# Variants of a minibinder against RuvC

The target is the crossover junction endodeoxyribonuclease RuvC from the Terrabacteria group.

Target sequence: MLVLGIDPGIAITGFGLVQVSQAGDLSAISFGVIDSTAVRTTSSRLVYLYDHLLELISQYQPTQSAVERLFFQRNIKTVMQVGEARGVIQLCLEQAHIPFAEYTPNEVKQAVTAYGNADKKQVQEMVRILLQLESAPTPDDAADALAIALCHINMLNFKRSLPAEDA

Starting binder sequence: MSLTELAAKAHREPNNQAVFSAFLNKLQETDKSQIEEIKRLLKKAQKEKAKAGGDFQAHMVALQMIPLMRSRIKKLKQ

Here is the predicted structure of the unmutated complex.
């Protein structure tokens, strides 16, 4: 199973690809950012995001996806811009027939660290350990996207455990 | 507290972050002589995950411990 985690942003969108082996081992296949800061207009940044996300999907063919849920702790302009980026992301995922889940920041923290009030450094260290990386993944947007992917994996595992499905 | 005692306490007190953090720190201090202990704890965590049922926090503690212990065993064998 290959899970694509996405941390939405108009100028910088984080992505993380986490593979789950049949034995349940986790590995980071790829992570980074789609960085459109050099692109002048919002419309062109959305096209840039669309094109690069389609390339990512084509190259890695993830079977599952997860995106951080929009949370209104930011100013209105930032919320609107993230909403535009999320729209493009959803379009790409829907066109590719990839299941799409959303998680709040607190859900991500709880699923990754087993504790909902973890700070950013604690989350990043857990991502490093869980994915067997030598150092915390950088930049922060990529680390956040990996955390979102891990959250989805852990939520899927929890949902499968509710009934005795493996019997 | 030993690695085994910390693991057992983490399963009993799944909402106690300090216990889980202490387990993580202790796990990172292990050496090759503790591989069989870690393998036992790994099997225990798999059983704890299976029996957690709808207890979300207990499930997450067990679920997190499994890859951490697998990763540690792999590193110690290198």
């Amino acid at each position: 199973m290959l899970v694509l985690g996405i941390d939405p942003g108009i100028a910088i969108t984080g992505f993380g690809l986490v593979q789950v082996s049949q034995a349940g081992d986790l590995s980071a296949i790829s992570f980074g950012v789609i960085d459109s800061t050099a692109v002048r207009t919002t419309s062109s940044r959305l096209v840039y995001l669309y094109d690069h996300l389609l390339e990512l999907i084509s190259q890695y063919q993830p079977t599952q996806s997860a995106v951080e849920r929009l949370f209104f702790q930011r100013n209105i302009k930032t919320v609107m811009q993230v909403g535009e980026a999320r729209g493009v992301i959803q379009l790409c995922l829907e066109q590719a027939h990839i299941p799409f889940a959303e998680y709040t920041p607190n859900e991500v923290k709880q699923a990754v660290t087993a504790y909902g009030n973890a700070d950013k450094k604690q989350v990043q260290e857990m991502v490093r350990i869980l994915l067997q990386l030598e150092s915390a993944p950088t930049p922060d947007d990529a680390a956040d996207a990996l955390a979102i992917a891990l959250c989805h994996i852990n939520m899927l595992n929890f949902k499968r455990s509710l009934p005795a499905e493996d019997a | 507290m030993s690695l085994t005692e910390l693991a057992a306490k983490a399963h009993r007190e799944p909402n106690n972050q300090a216990v889980f953090s202490a387990f993580l720190n202790k796990l990172q201090e292990t050496d090759k002589s503790q591989i069989e202990e870690i393998k036992r704890l790994l099997k225990k965590a798999q059983k704890e995950k299976a029996k957690a049922g709808g207890d979300f926090q207990a499930h997450m503690v067990a679920l997190q411990m499994i890859p951490l212990m697998r990763s540690r065993i792999k590193k110690l064998k290198q």

All structures and binding effects here are model predictions, so experiments might show something different.

## 1. D55S

Problem: The binder's Asp55 sits in the loop just before helix 4. What happens when D55S removes its charge but keeps a small polar side chain?

Solution: The variant is predicted to bind worse. Neither it nor the starting design can be placed reliably on the target, so contacts cannot explain the difference. The starting design remains the running best.

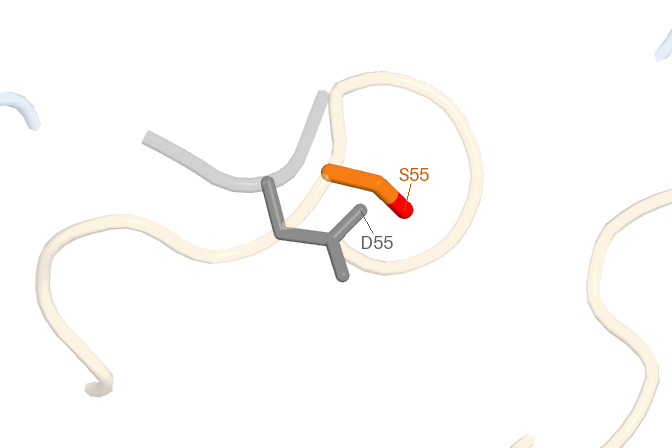
D55S, with no target residue near enough to draw; close-ups show the old side chain in gray, the new one in orange and target residues in blue. The close-ups each come from a single predicted structure, whose polar contacts are dashed; the text counts only contacts that most of the models share.

## 2. L68E

Problem: L68E exchanges a hydrophobic side chain on the binder's helix 4 for an acidic one. How does binding respond?

Solution: This replacement is predicted to weaken binding and is dropped. The binding arrangement is uncertain both before and after. Burying a carboxylate is generally costly, which could matter if this position faces the target, but that is only an inference.

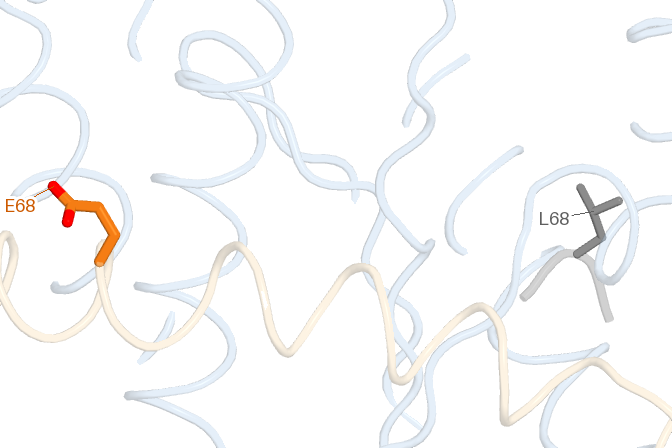
L68E, with the old binder laid onto the new pose and no target residue near enough to draw.

## 3. Q64L

Problem: One turn earlier on helix 4, Q64L trades a polar amide for a branched hydrocarbon. What should we expect?

Solution: The variant is predicted to bind far better. The binder previously had no dependable placement, whereas Leu64 now nestles against the target's Val112, Thr113, Ala114 and Leu130. These side chains offer a mostly nonpolar surface, which leucine can probably cover without burying an amide that needs hydrogen-bond partners. Q64L is carried forward in the new running best.

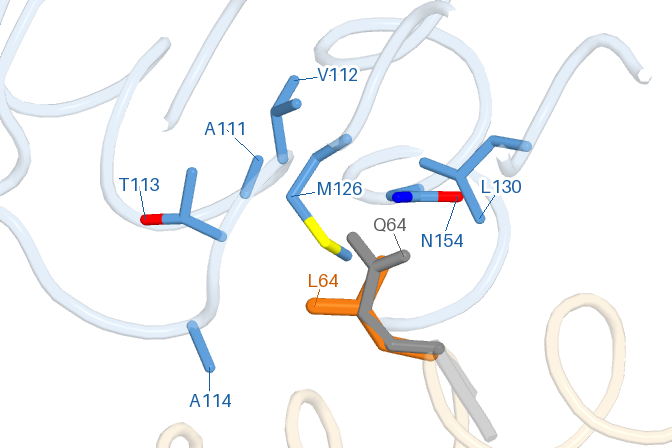
Q64L among target residues including Val112, Thr113, Ala114 and Leu130.

## 4. G54D

Problem: G54D gives a flexible glycine in the binder's loop a charged side chain. Does it matter?

Solution: Predicted binding is essentially unchanged. Glycine and aspartate both only graze the target's Phe158 and Leu162, so the added charge can presumably stay in water. The running best keeps Gly54.

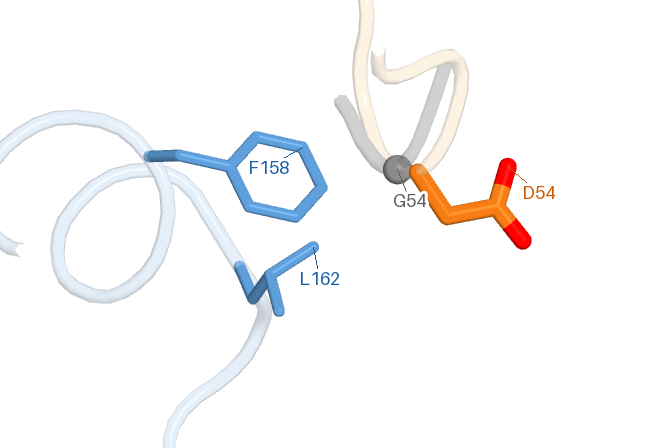
G54D beside the target's Phe158 and Leu162.

## 5. F20I

Problem: On the binder's helix 2, F20I swaps one hydrophobic residue for another. What does the change of shape do?

Solution: It is predicted to weaken binding greatly. Phe20 rests against the target's Tyr115, but with Ile20 the binder has no reliable position. A broad aromatic ring likely reaches and covers the tyrosine in a way the shorter, branched isoleucine cannot. Phe20 stays.

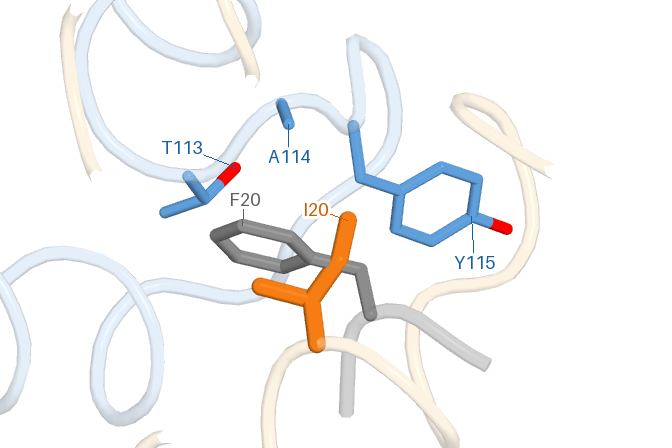
F20I with the target's Thr113, Ala114 and Tyr115.

## 6. D55E

Problem: D55E keeps the negative charge at binder position 55 and lengthens the side chain by one carbon. What follows?

Solution: The variant is predicted to bind far worse, so Asp55 is retained. Aspartate only brushes the target's Phe158, too little to explain why the placement becomes uncertain with glutamate. Since serine also fared worse, the loop may need a side chain that is both short and charged, perhaps to stabilize the start of helix 4.

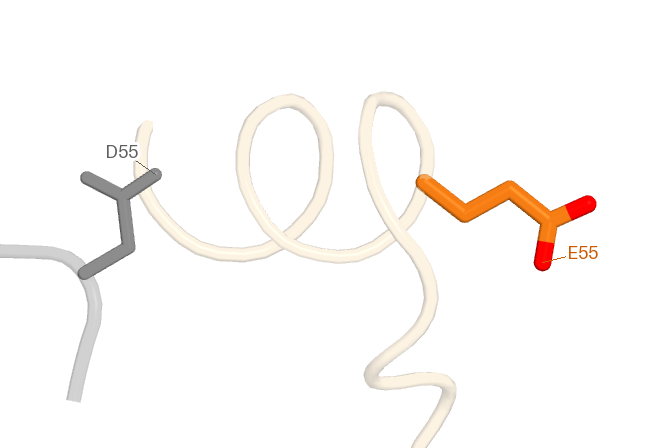
D55E, with the variant laid onto the earlier design's pose and no target residue near enough to draw.

## 7. G53E and V61I

Problem: G53E puts an acid in the same binder loop, while V61I enlarges a side chain on helix 4. How does the pair fare?

Solution: Together they are predicted to weaken binding sharply. Gly53 lies at the fringe of the target's Phe158, Ser161 and Leu162, and Val61 skims its Ala114 and Tyr115. The variant has no trustworthy arrangement to compare. Lost loop flexibility or crowding at position 61 could be responsible, but the effects cannot be separated. Neither replacement is kept.

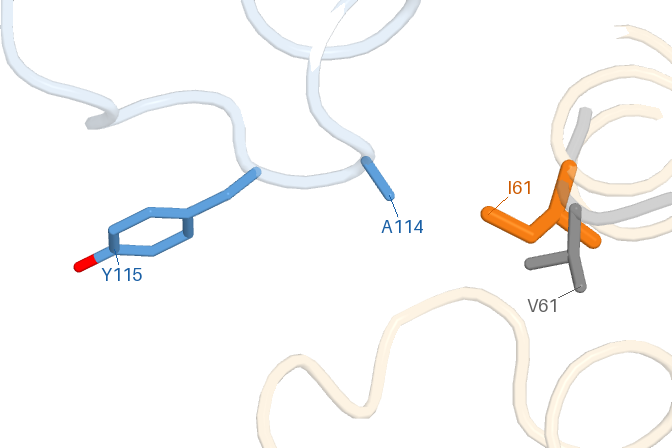
V61I next to the target's Ala114 and Tyr115.

## 8. S21Q and L24V

Problem: On the binder's helix 2, S21Q lengthens a polar side chain and L24V shortens a nonpolar one. What is the net effect?

Solution: The pair is predicted to strengthen binding, and both join the running best. Ser21 has no consistent partner, while Gln21 just reaches the target's Gln122. Leu24 lightly meets the target's Met126, a contact Val24 does not hold in this variant. Such faint contacts do not explain the gain, and neither replacement can be credited alone.

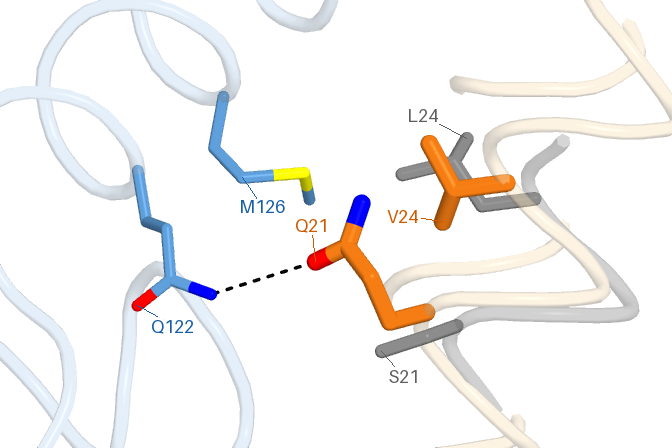
L24V and S21Q with the target's Gln122 and Met126.

## 9. Q17L and L68W

Problem: Q17L removes an amide from the binder's helix 2, and L68W puts a large ring on helix 4. What does this added hydrophobic surface bring?

Solution: The variant is predicted to bind far worse and is set aside. Leu17 lies against the target's Tyr115 as Gln17 does, but cannot make glutamine's hydrogen bond to the target's Asn117. Trp68 meets the same target residues as Leu68, Met126 and Ile129.

Hydrogen bonds also disappear from the binder's Pro14 backbone to the target's Tyr115, and from the binder's Lys49 to the target's Asn157. The missing amide, the bulkier ring or both may disturb the fit.

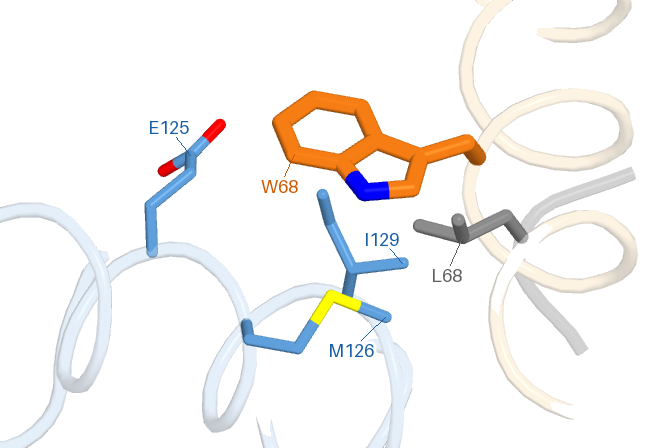
L68W beside the target's Glu125, Met126 and Ile129.

## 10. S71A

Problem: S71A removes a hydroxyl from the later part of the binder's helix 4. How does the design respond?

Solution: Binding is predicted to strengthen, and Ala71 enters the running best. Ser71 makes only glancing contact with the target's Ile129 and Gln132, whereas alanine settles against Gln132. Alanine also favors helices more than serine does, so a closer fit and a steadier helix may both contribute.

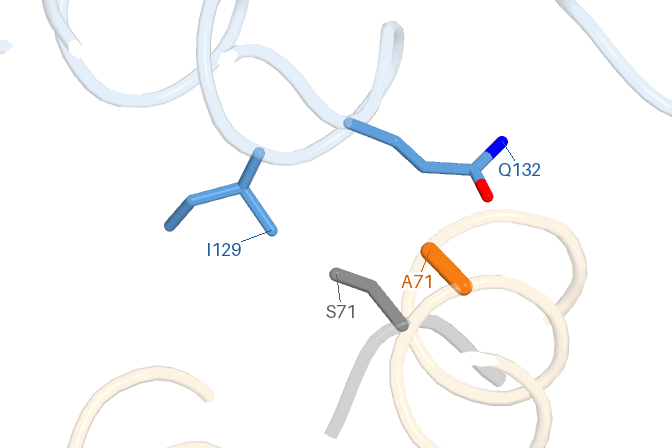
S71A with the target's Ile129 and Gln132.

## 11. L64Y

Problem: L64Y offers the target a larger, aromatic side chain at binder position 64. How does it compare with leucine?

Solution: With tyrosine, the design is predicted to bind far worse. Among target residues, Tyr64 keeps Ala114 but exchanges Val112, Thr113 and Leu130 for Ala111 and Asn154. Elsewhere, despite some new contacts, the binder's Val24, Lys49 and Phe56 lose their hold on the target's Met126, Asn157 and Gln110, respectively.

Leucine outperforms both glutamine and tyrosine, which suggests that this patch suits a medium-sized, wholly nonpolar side chain. Leu64 stays.

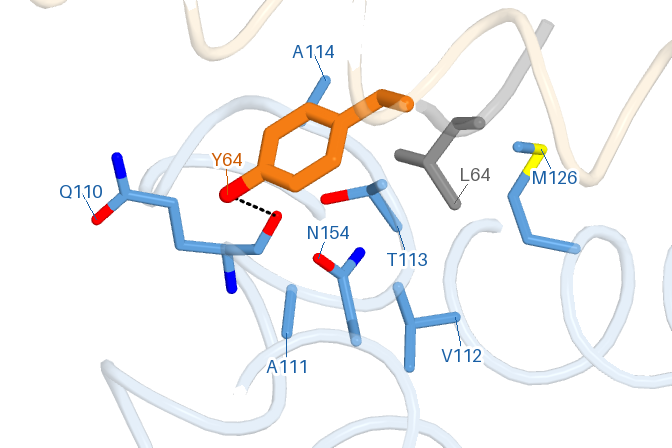
L64Y among target residues including Ala111, Val112, Thr113, Ala114 and Asn154.

## 12. V61K

Problem: V61K places a long, positively charged side chain on the binder's helix 4. Which way does binding move?

Solution: It is predicted to weaken, so Val61 remains. Valine only skirts the target's Ala114 and Tyr115, while lysine presses against Ala114. The binder's Gln17, Phe20 and Met60 gain contacts nearby, but its Pro14 and Phe20 lose theirs with the target's Tyr115, and Gln17 loses its hydrogen bond to the target's Asn117. The new contacts apparently do not make up for those displaced.

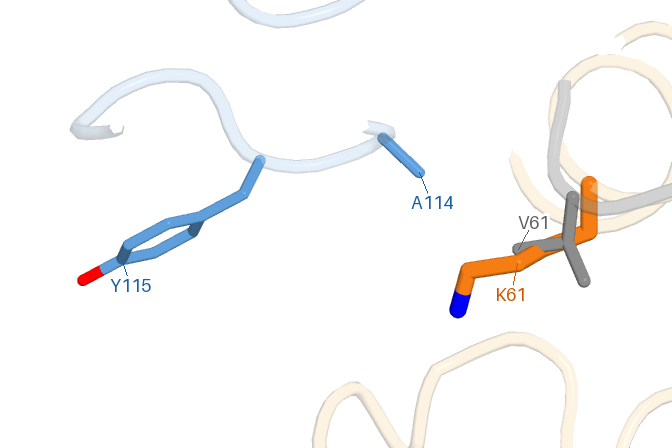
V61K beside the target's Ala114 and Tyr115.

## 13. F56P

Problem: F56P substitutes proline for an aromatic residue at the start of the binder's helix 4. What is the consequence?

Solution: The variant is predicted to bind about as well. Phe56 lies against the target's Gln110, Met155 and Phe158, while Pro56 has no lasting partner. The binder's Lys49 and Met60 also lose contacts, but its Leu63, Ala71 and Lys74 gain them with the target's Phe158, Leu130 and Gln132, respectively. These shifts may offset one another, and proline is often tolerated in a helix's first turn. The running best keeps Phe56.

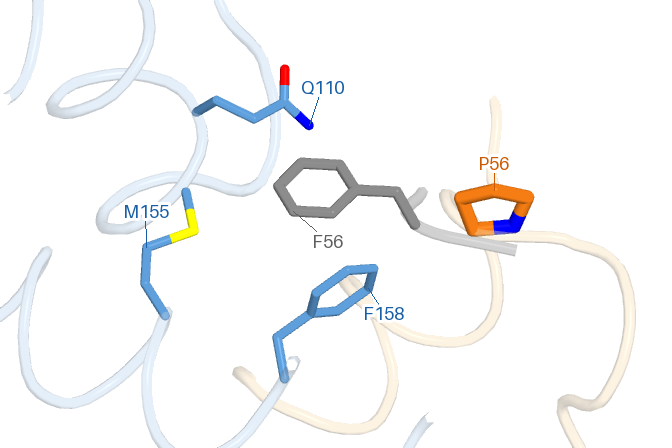
F56P with the target's Gln110, Met155 and Phe158.

## 14. N16R

Problem: In the binder's loop before helix 2, N16R adds length and a positive charge. What changes?

Solution: The prediction for binding hardly moves. Either side chain makes only marginal contact with the target's Tyr115, and arginine finds no new partner, probably remaining exposed to water. Asn16 is retained.

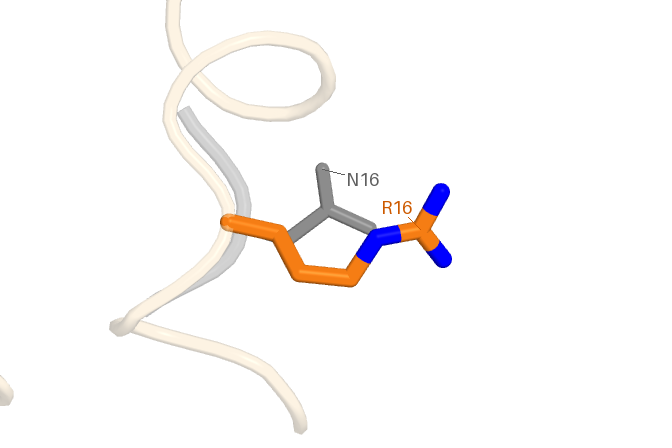
N16R, with no target residue near enough to draw.

## 15. P67Q

Problem: P67Q exchanges a proline within the binder's helix 4 for glutamine. What does a flexible polar side chain do here?

Solution: The replacement is predicted to strengthen binding and becomes part of the running best. Pro67 sits against the target's Leu26 and Leu130. Gln67 keeps Leu26, gives up Leu130 and forms a hydrogen bond to the target's Asn154.

The binder's His59 and Arg70 also come to rest on the target's Asn157 and Ala23, respectively, although its Met60 leaves the target's Ala114. The new hydrogen bond plausibly helps, as may restoring the backbone NH that proline lacks in mid-helix.

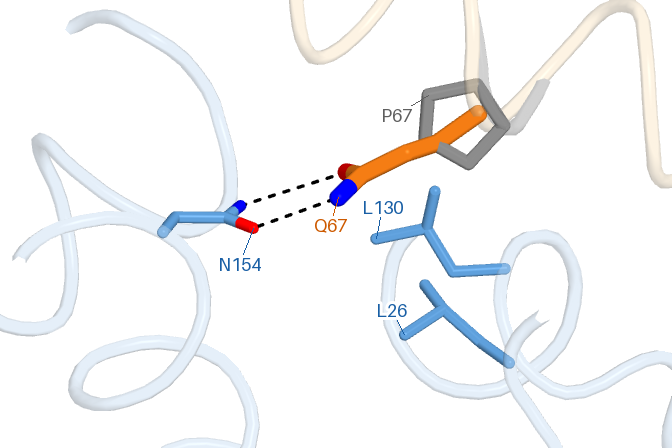
P67Q with the target's Leu26, Leu130 and Asn154.

## 16. L63T

Problem: L63T makes a side chain on the binder's helix 4 smaller and more polar. How does the variant compare?

Solution: Predicted binding stays about level. Leu63 leans on the target's Asn154 and Asn157, which threonine scarcely reaches. The binder's His59 loses its hydrogen bond to the target's Asn157, and its Met60 trades the target's Phe158 for Ala111. The contacts do not show why these losses cost so little, though leucine may gain little from polar neighbors. The replacement is not carried forward.

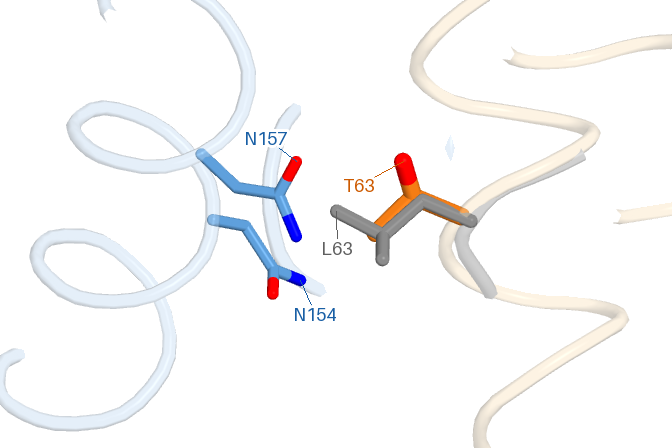
L63T beside the target's Asn154 and Asn157.

## What this target wants from a binder

The overall best design is variant 15, which carries S21Q, L24V, Q64L, P67Q and S71A and is predicted to bind far better than the start.

Final binder sequence: MSLTELAAKAHREPNNQAVFQAFVNKLQETDKSQIEEIKRLLKKAQKEKAKAGGDFQAHMVALLMIQLMRARIKKLKQ

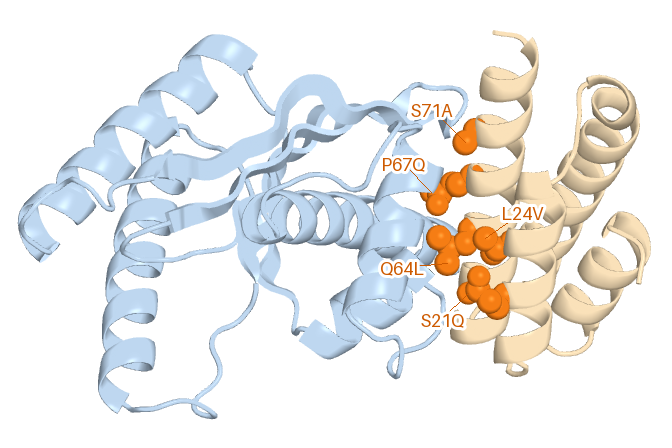
The final complex, with the target pale blue, the binder pale orange and side chains that differ from the start as orange spheres.

Above all, the predictions favor a medium-sized aliphatic residue at binder position 64, where leucine covers the target's Val112, Thr113, Ala114 and Leu130. The binder's Leu68 extends that nonpolar face over the target's Met126 and Ile129. On the same helix, they favor glutamine at 67, within hydrogen-bonding reach of the target's Asn154, and a small, helix-forming alanine at 71.

A second anchor forms around the target's Tyr115. Here the predictions favor an aromatic ring at binder position 20. The binder's Gln17 adds a hydrogen bond to the target's Asn117, though its contribution is never tested alone. In the loop before helix 4, aspartate is preferred at 55 despite minimal contact.

The predictions argue against glutamine or tyrosine at binder position 64, glutamate at 68, lysine at 61, isoleucine at 20, serine or glutamate at 55, and proline at 67. Positions 16, 54, 56 and 63 tolerate the replacements tried, even though Phe56 and Leu63 lie directly against the target, so contact alone does not show how much predicted binding depends on a side chain.